Designing a minibinder against a DUF45 domain-containing protein

The target is a DUF45 domain-containing protein from Nitrososphaerota.

Target sequence: MKTTMEFPETETQALIVKMILNKRTEESLQLLSYFYNIQPPEVIVGTIKGKRKTVHAVYVGNQKRIYATNSDIFYNPFVILHEFYHHLRYRGMEHRGSEKSADNFALRFINSYRSEYAKNPQAKGNRMEKNRK

Starting binder sequence: SDSFESVLENLSGSEKRIIIILIIMIMKEARNPDEELEKEFAEKMEKPKSYLELLEVLADFYDEIKKQQ

Here is the predicted structure of the unmutated complex.
């Protein structure tokens, strides 16, 4: 592991991704924000003037808000967790962290999801996804 | 054999913290819990045999409560 940043267990990381895929983005970030002992960011579907054509999402630190261009992006675990990393690193003086570190943060969660649900694809994944839908 | 108490006893401090967070989120969302809701929660909490299963039960229950809003 190349980072010294604290991470929750891989099961928790997998749950975060699963929640976003199940359209529980705000709830997932609330859980993750509590883990890091920080205020949850707002997440909204919207654009920022002058940014639409070049970005899928953006974190605005002084608003503590993630703007997702559309609903597909709002429920995209990689994009949302990438922007959450910028929120996590935003402390006024510690601006936002690097784009590479944000990608690695998000990818780690994605990989944990793949790993955890590859362990039990037959029993848990199928039942959980079909139980209430 | 794994029981709910066995799962809880074997959780790390970090894992326990996540479970507590999920319970707090559930309690905040269940503004007017009734006896049937409390019974359903207690029954679901007795089934998990691993940390991941416990997380999934809690997250699914949270989702069910939000749908009832």
């Amino acid at each position: 592991m190349k980072t010294t940043m604290e991470f929750p267990e891989t099961e928790t990381q997998a749950l975060i991704v699963k929640m976003i895929l199940n359209k529980r983005t705000e709830e997932s970030l609330q859980l993750l924000s509590y883990f890091y002992n920080i205020q949850p960011p707002e997440v909204i579907v919207g654009t920022i003037k002058g940014k639409r054509k070049t970005v899928h999402a953006v974190y605005v630190g002084n608003q503590k808000r993630i703007y997702a261009t559309n609903s597909d992006i709002f429920y995209n675990p990689f994009v949302i967790l990438h922007e959450f990393y910028h929120h996590l690193r935003y402390r006024g003086m510690e601006h936002r962290g690097s784009e590479k570190s944000a990608d690695n943060f998000a990818l780690r969660f994605i990989n944990s999801y793949r790993s955890e649900y590859a362990k039990n694809p037959q029993a848990k994944g199928n039942r959980m996804e079909k139980n209430r839908k | 054999s794994d029981s709910f108490e066995s799962v809880l006893e074997n959780l790390s401090g970090s894992e326990k913290r996540i479970i507590i967070i999920l319970i707090i989120m559930i309690m905040k969302e269940a503004r007017n819990p009734d006896e049937e809701l409390e019974k359903e929660f207690a029954e679901k909490m007795e089934k998990p045999k691993s940390y991941l299963e416990l997380l999934e039960v809690l997250a699914d229950f949270y989702d069910e409560i939000k749908k009832q809003q």

Every structure and change in binding described here is a computational prediction, and none has been observed in an experiment.

1. How would M25L, in the binder's second helix, change the interaction with the target? Prediction: It would weaken it greatly. Met25 lies against the target's Glu27, Gln30, Leu31 and Tyr34, and with leucine there the binder has no reliable placement. Both side chains are hydrophobic, so the difference may be shape: leucine is shorter and branched, while methionine can bend along a surface. Met25 stays.

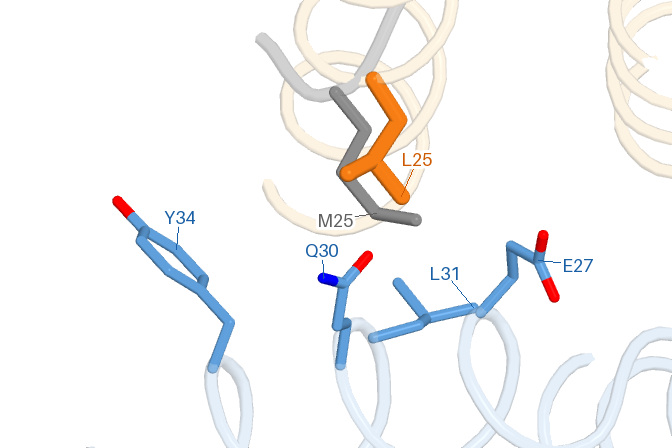
M25L, with the old side chain in gray, the new one in orange, and target residues Glu27, Gln30, Leu31 and Tyr34 in blue. Here and below, any dashes link polar atoms that lie close in one sampled model; the text counts only contacts that most of the models share.

2. Is binding worse or better with I18R, in the same helix? Prediction: Far worse. Ile18 nestles against the target's Thr12, Leu31 and Phe35, whereas the arginine variant cannot be docked with confidence. Burying a charge means stripping water from it, and this largely nonpolar patch probably offers little in return. The mutation is dropped.

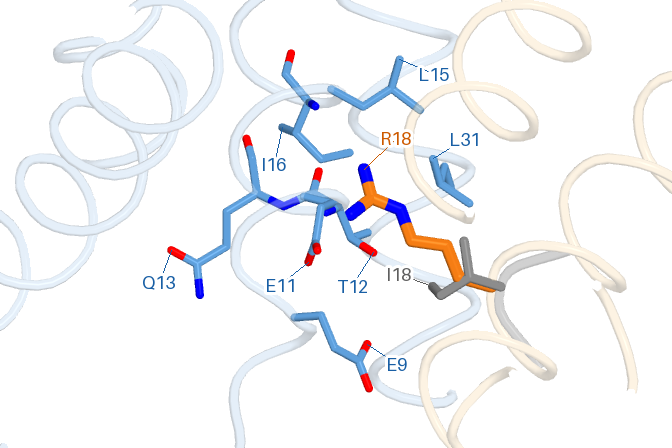
I18R laid onto the earlier pose, near target residues including Thr12, Leu15 and Leu31.

3. For binding, is R17E, one position earlier, an upgrade or a downgrade? Prediction: A large downgrade. Arg17 rests on the target's Phe35 and hydrogen bonds to its backbone; with glutamate, no convincing complex emerges. Glutamate cannot donate a hydrogen bond as arginine does, and its negative charge may be unwelcome near the target's acidic residues. The starting design remains the best design so far.

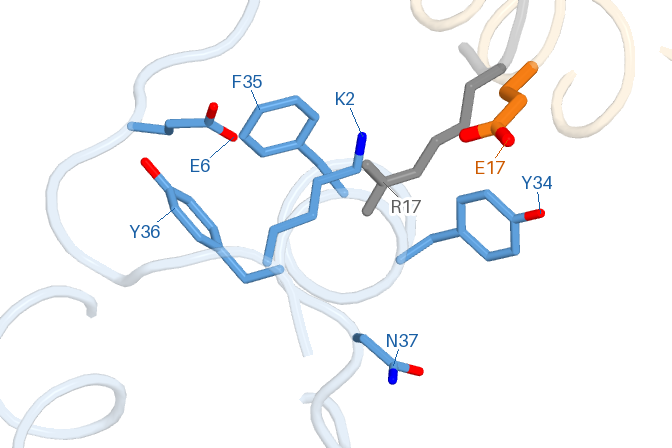
R17E beside target residues including Tyr34, Phe35, Tyr36 and Asn37.

4. Would A59F, in the binder's fourth helix, disrupt binding? Prediction: No, it enhances binding. Ala59 reaches only the target's Leu15, while phenylalanine also meets Met19, Asn22 and Arg24, apparently covering surface that a methyl group leaves open. Elsewhere, binder Tyr62 gains a hydrogen bond to target Glu27, and binder Arg17 and Met25 give up some packing. A59F is carried forward.

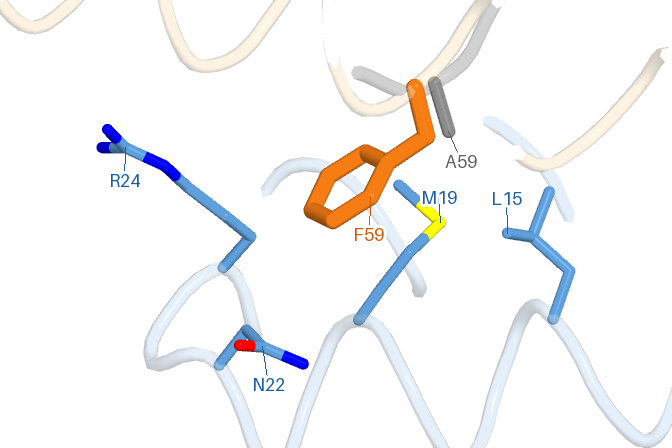
A59F with target residues Leu15, Met19, Asn22 and Arg24.

5. Is binding preserved, improved or reduced following F59Y? Prediction: Preserved. Tyrosine still lies on the target's Leu15, Met19 and Arg24, though no longer on Asn22. Among other small exchanges, binder Tyr62 loses its hydrogen bond and binder Arg17 returns to target Phe35. The shared aromatic ring seems to be what counts, with no net benefit from the hydroxyl. Phe59 stays.

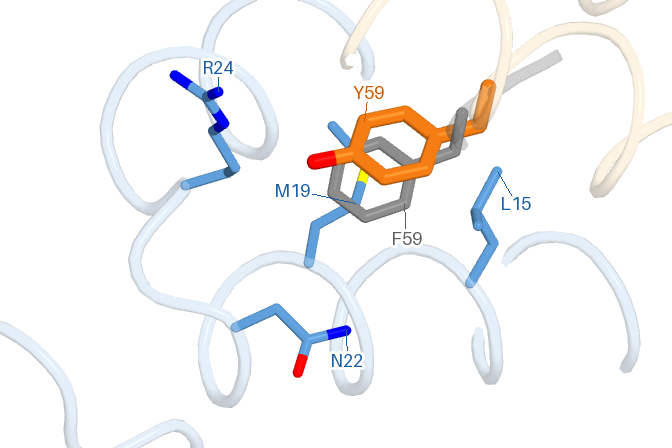
F59Y with target residues Leu15, Met19, Asn22 and Arg24.

6. How would I21K, in the second helix, change the interaction? Prediction: It would weaken it severely. Ile21 sits against the target's Leu31 and Tyr34, and the lysine variant finds no dependable way to dock. The likely problem is a charged amine where the target presents hydrocarbon and an aromatic ring. Ile21 is kept.

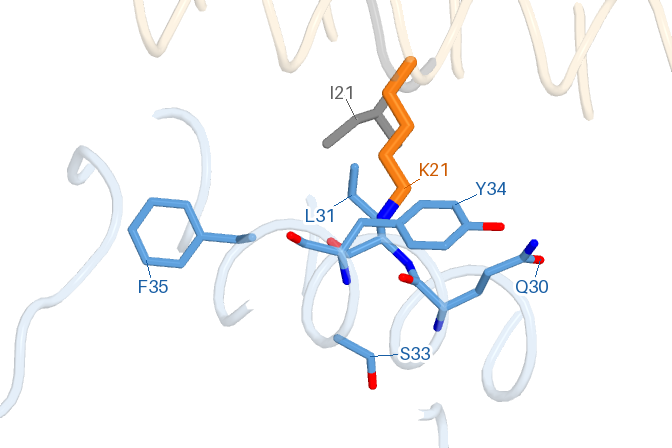
I21K laid onto the earlier pose, near target residues including Leu31, Tyr34 and Phe35.

7. Is binding worse or better with L22F, at the next position along? Prediction: Neither; it is about the same. In the best design so far, Leu22 touches the target's Leu15, and phenylalanine extends this to Met19 and Leu31. There appears to be room for a larger hydrophobic group, but touching more of the target does not automatically help. Leu22 stays.

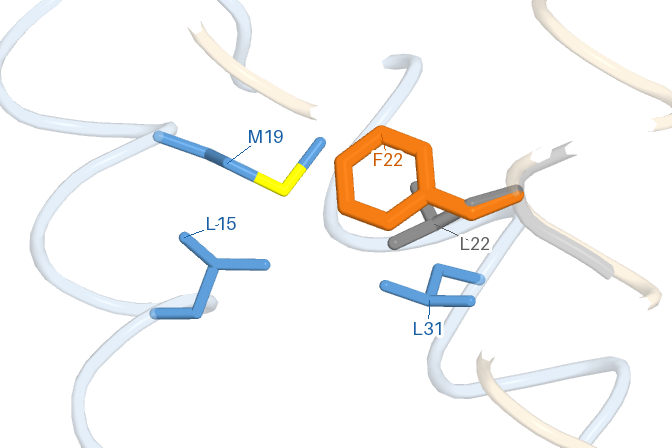
L22F with target residues Leu15, Met19 and Leu31.

8. For binding, is F59L, in the fourth helix, an upgrade or a downgrade? Prediction: A downgrade. Leucine holds on to the target's Leu15 and Met19 but falls short of Asn22 and Arg24, and binder Lys66 also comes away from Arg24. Taken with the alanine and tyrosine results, this suggests that the site rewards the reach and flat face of a ring, beyond simple hydrophobicity. Phe59 is retained.

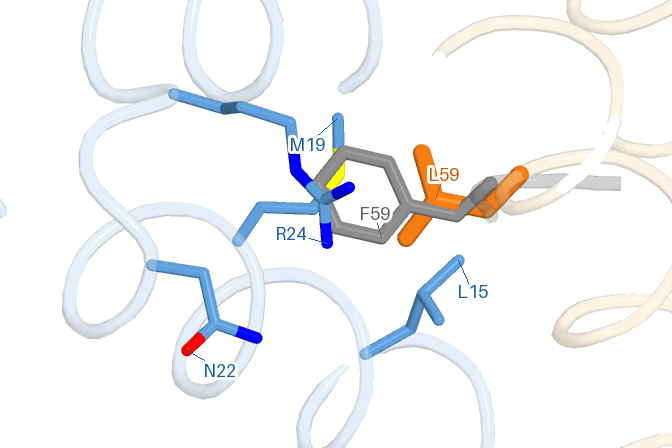
F59L with target residues Leu15, Met19, Asn22 and Arg24.

9. Would E15N, in the second helix, disrupt binding? Prediction: Yes, severely. Binder Glu15 lies close to the target's Glu9 and Glu11, so removing its charge might seem helpful. Yet it also presses against Glu9, while the shorter asparagine only grazes Glu9 and Thr12. Binder Ser12 loses its hydrogen bond to Glu9 as well, and binder Lys66 its salt bridge to target Glu27. The poorer fit around Glu9 may outweigh any relief from repulsion. Glu15 stays.

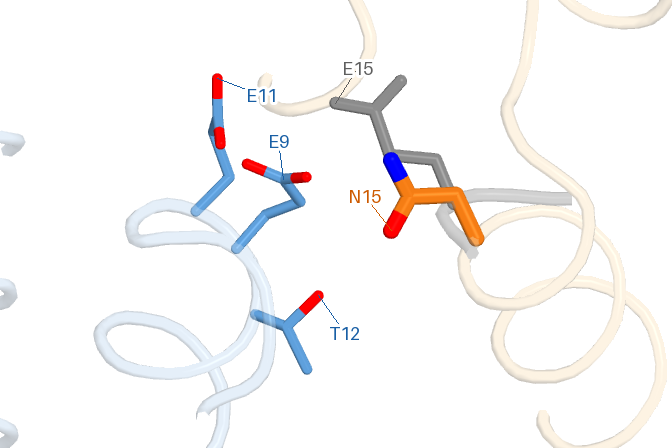
E15N with target residues Glu9, Glu11 and Thr12.

10. Is binding preserved, improved or reduced following D63Q, in the fourth helix? Prediction: Improved. Asp63 forms a salt bridge with the target's Arg24. Glutamine, neutral and one carbon longer, lies against Arg24, hydrogen bonds to it, and also bonds to the backbone of target Asn22. This fit apparently more than repays the lost charge pairing, even though binder Lys66 loses its salt bridge to target Glu27 and now sits near the like charge of Arg24. D63Q joins A59F in the best design so far.

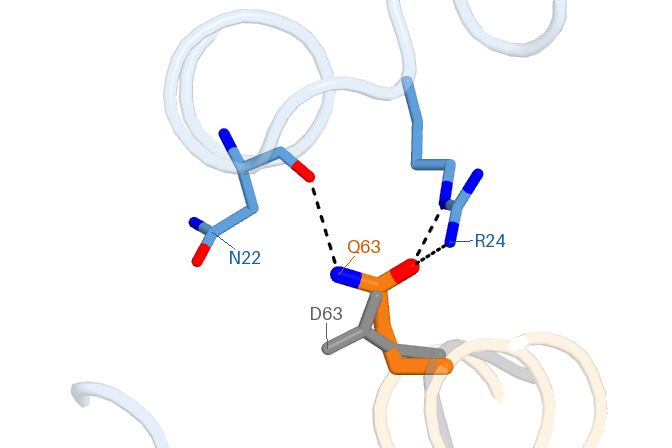
D63Q with target residues Asn22 and Arg24, the old binder laid onto the new pose.

11. How would K66V, a turn further along that helix, change the interaction? Prediction: It would weaken it. Lys66 leans on the target's Arg24 despite their shared positive charge, and valine scarcely reaches it. Binder Gln63 also loses its hydrogen bonds and packing, so the long lysine may help hold this end of the interface in position. Lys66 stays.

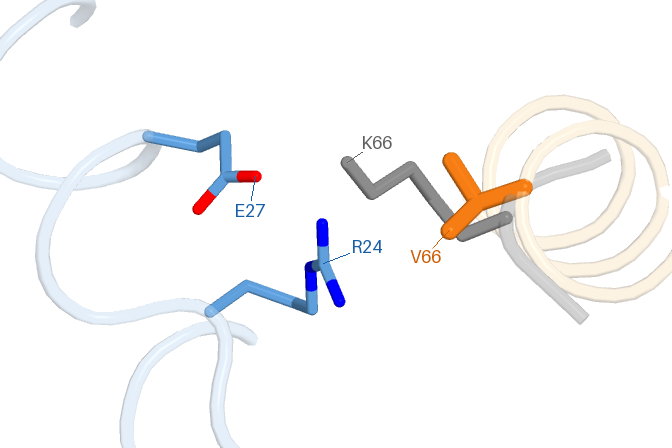
K66V with target residues Arg24 and Glu27.

12. Is binding worse or better with I21K, now that the binder also carries D63Q? Prediction: Far worse, as in round 6. Ile21 still rests on the target's Leu31 and Tyr34, and lysine again leaves the binder without a trustworthy placement. The gain in the fourth helix does not seem to offset a charge on this hydrophobic patch. The mutation is dropped.

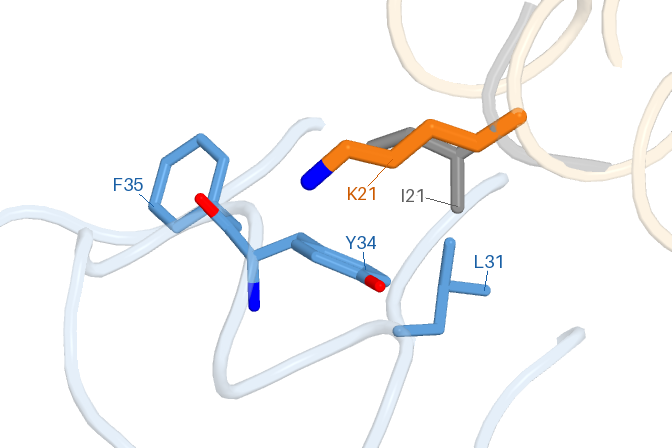
I21K laid onto the earlier pose, with target residues Leu31, Tyr34 and Phe35.

13. For binding, is L55R, in the fourth helix, an upgrade or a downgrade? Prediction: A steep downgrade. Leu55 fits against the target's Glu11 and Leu15. Arginine could in principle pair with Glu11, but no credible bound arrangement appears. The position probably calls for snug nonpolar packing, which the carbon chain of a nearby glutamate can take part in. Leu55 is kept.

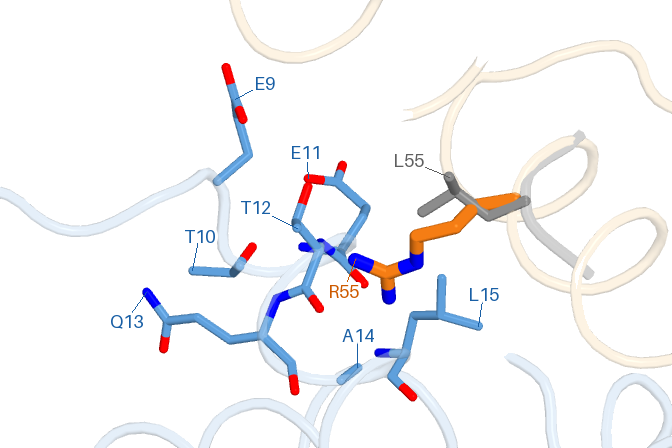
L55R laid onto the earlier pose, near target residues including Glu11, Thr12 and Leu15.

14. Would E56R, at the neighboring position, disrupt binding? Prediction: Yes, badly. Glu56 makes a salt bridge with the target's Lys18, and both touches and hydrogen bonds to its Tyr117. Arginine stays against Tyr117 and finds the backbone of target Glu116, but the salt bridge and the original hydrogen bond are gone. The new backbone bond presumably cannot compensate, especially with a positive charge now near Lys18. Glu56 stays.

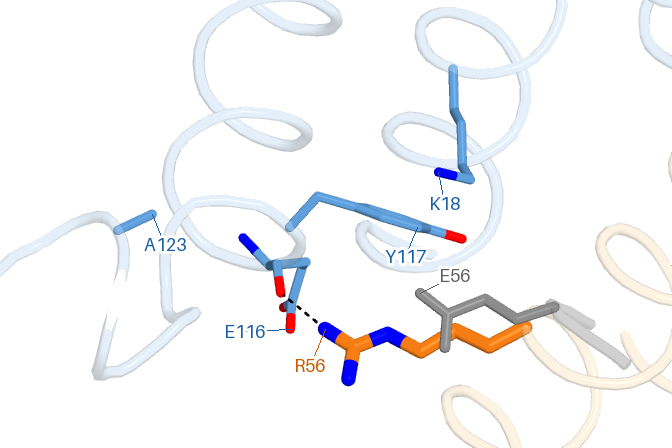
E56R with target residues Lys18, Glu116, Tyr117 and Ala123.

15. Is binding preserved, improved or reduced following L55I? Prediction: Greatly reduced. Isoleucine keeps leucine's contact with target Leu15 but loses target Glu11, and the binder shifts. Its Phe59 leaves target Lys18, and its Gln63 loses the bond to target Asn22 and the packing against target Arg24. The two side chains are isomers, so branching next to the backbone is the likely cause of the misfit. Leu55 is retained.

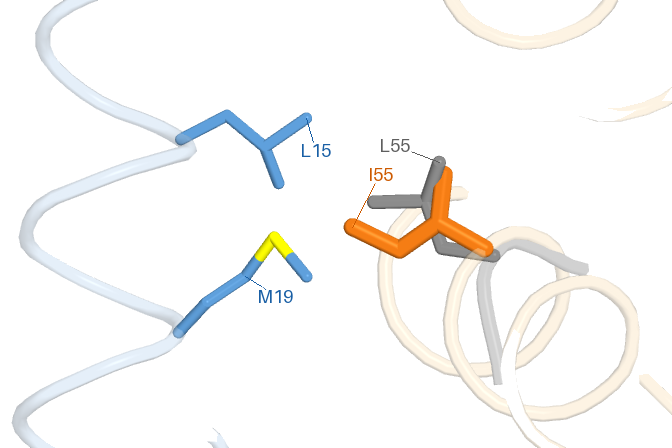
L55I with target residues Leu15 and Met19, the old binder laid onto the new pose.

16. How would E53A, also in the fourth helix, change the interaction? Prediction: It likely wouldn't change it. Neither Glu53 nor the alanine makes lasting contact with the target, which probably explains why this glutamate is dispensable. With nothing gained, the mutation is not carried forward.

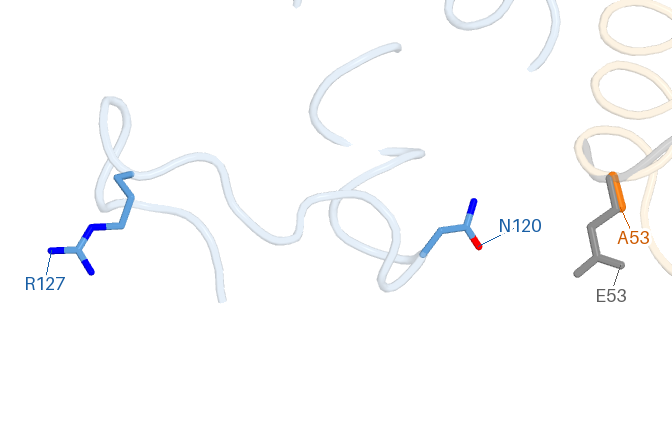
E53A with target residues Asn120 and Arg127.

17. Is binding worse or better with S12T, in the loop before the second helix? Prediction: Neither; it is essentially unchanged. Serine and threonine both hydrogen bond to the target's Glu9. The hydroxyl is conserved, and the added methyl group seems neither to help nor to obstruct. Ser12 stays.

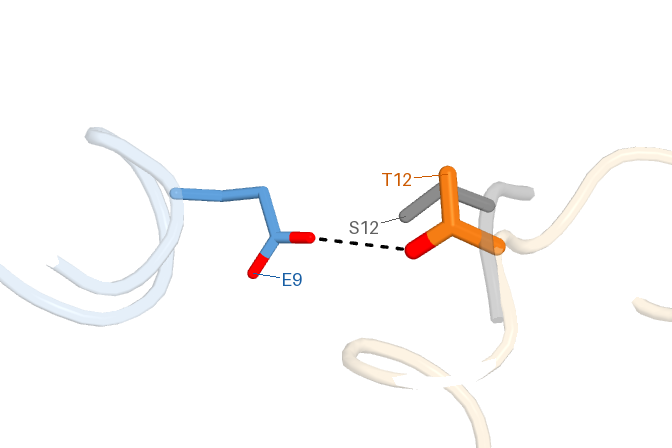
S12T with target residue Glu9.

18. For binding, is I18Y, in the second helix, an upgrade or a downgrade? Prediction: A major downgrade. Ile18 is tucked against the target's Thr12 and Leu31, and with tyrosine the binder's position becomes uncertain. Like the arginine of round 2, tyrosine is larger and has a polar tip, so this site seems to prefer a compact hydrophobic group. Ile18 stays.

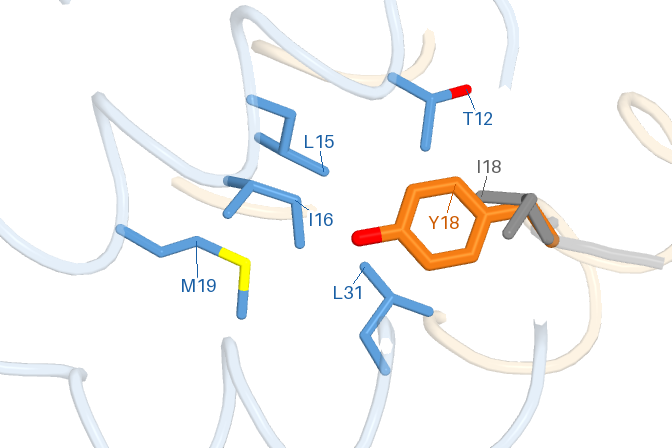
I18Y laid onto the earlier pose, near target residues including Thr12, Leu15 and Leu31.

The best design overall carries A59F and D63Q. It is predicted to bind better than the starting design, and its interface is modelled with confidence.

Final binder sequence: SDSFESVLENLSGSEKRIIIILIIMIMKEARNPDEELEKEFAEKMEKPKSYLELLEVLFDFYQEIKKQQ

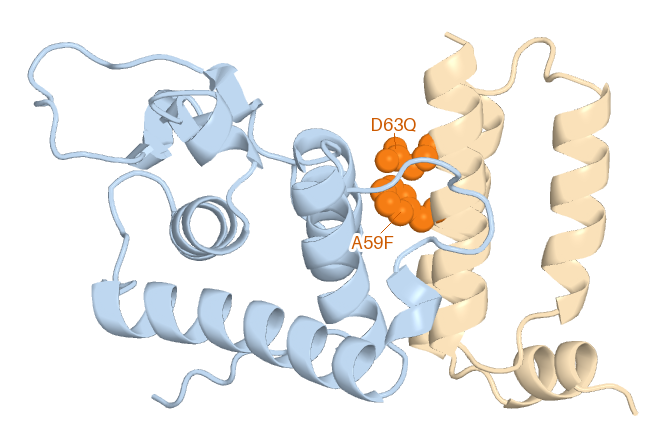
The final complex, with the target in pale blue, the binder in pale orange, and side chains that differ from the start as orange spheres.

So what does this target want from a binder? The predictions favor a closely fitted hydrophobic face over the target's Leu15, Met19, Leu31 and Tyr34 and their neighbors. On the binder, that means isoleucine at 18 and 21, methionine at 25, leucine at 55 and an aromatic ring at 59, with either leucine or phenylalanine at 22.

Around that core, they favor polar side chains that reach their partners: binder Glu56 for target Lys18 and Tyr117, binder Gln63 for target Asn22 and Arg24, and binder Lys66 alongside. Target Glu9 is met by binder Glu15 and by a hydroxyl at binder position 12, from either serine or threonine.

The changes to avoid are positive charges at binder positions 18, 21 and 55, charge reversals at 17 and 56, and extra bulk at 18. Even mild-looking changes of shape at 25 and 55 are predicted to be costly, as is trading Glu15 or Lys66 for the shorter neutral residues tried here, although each sits near a like charge on the target.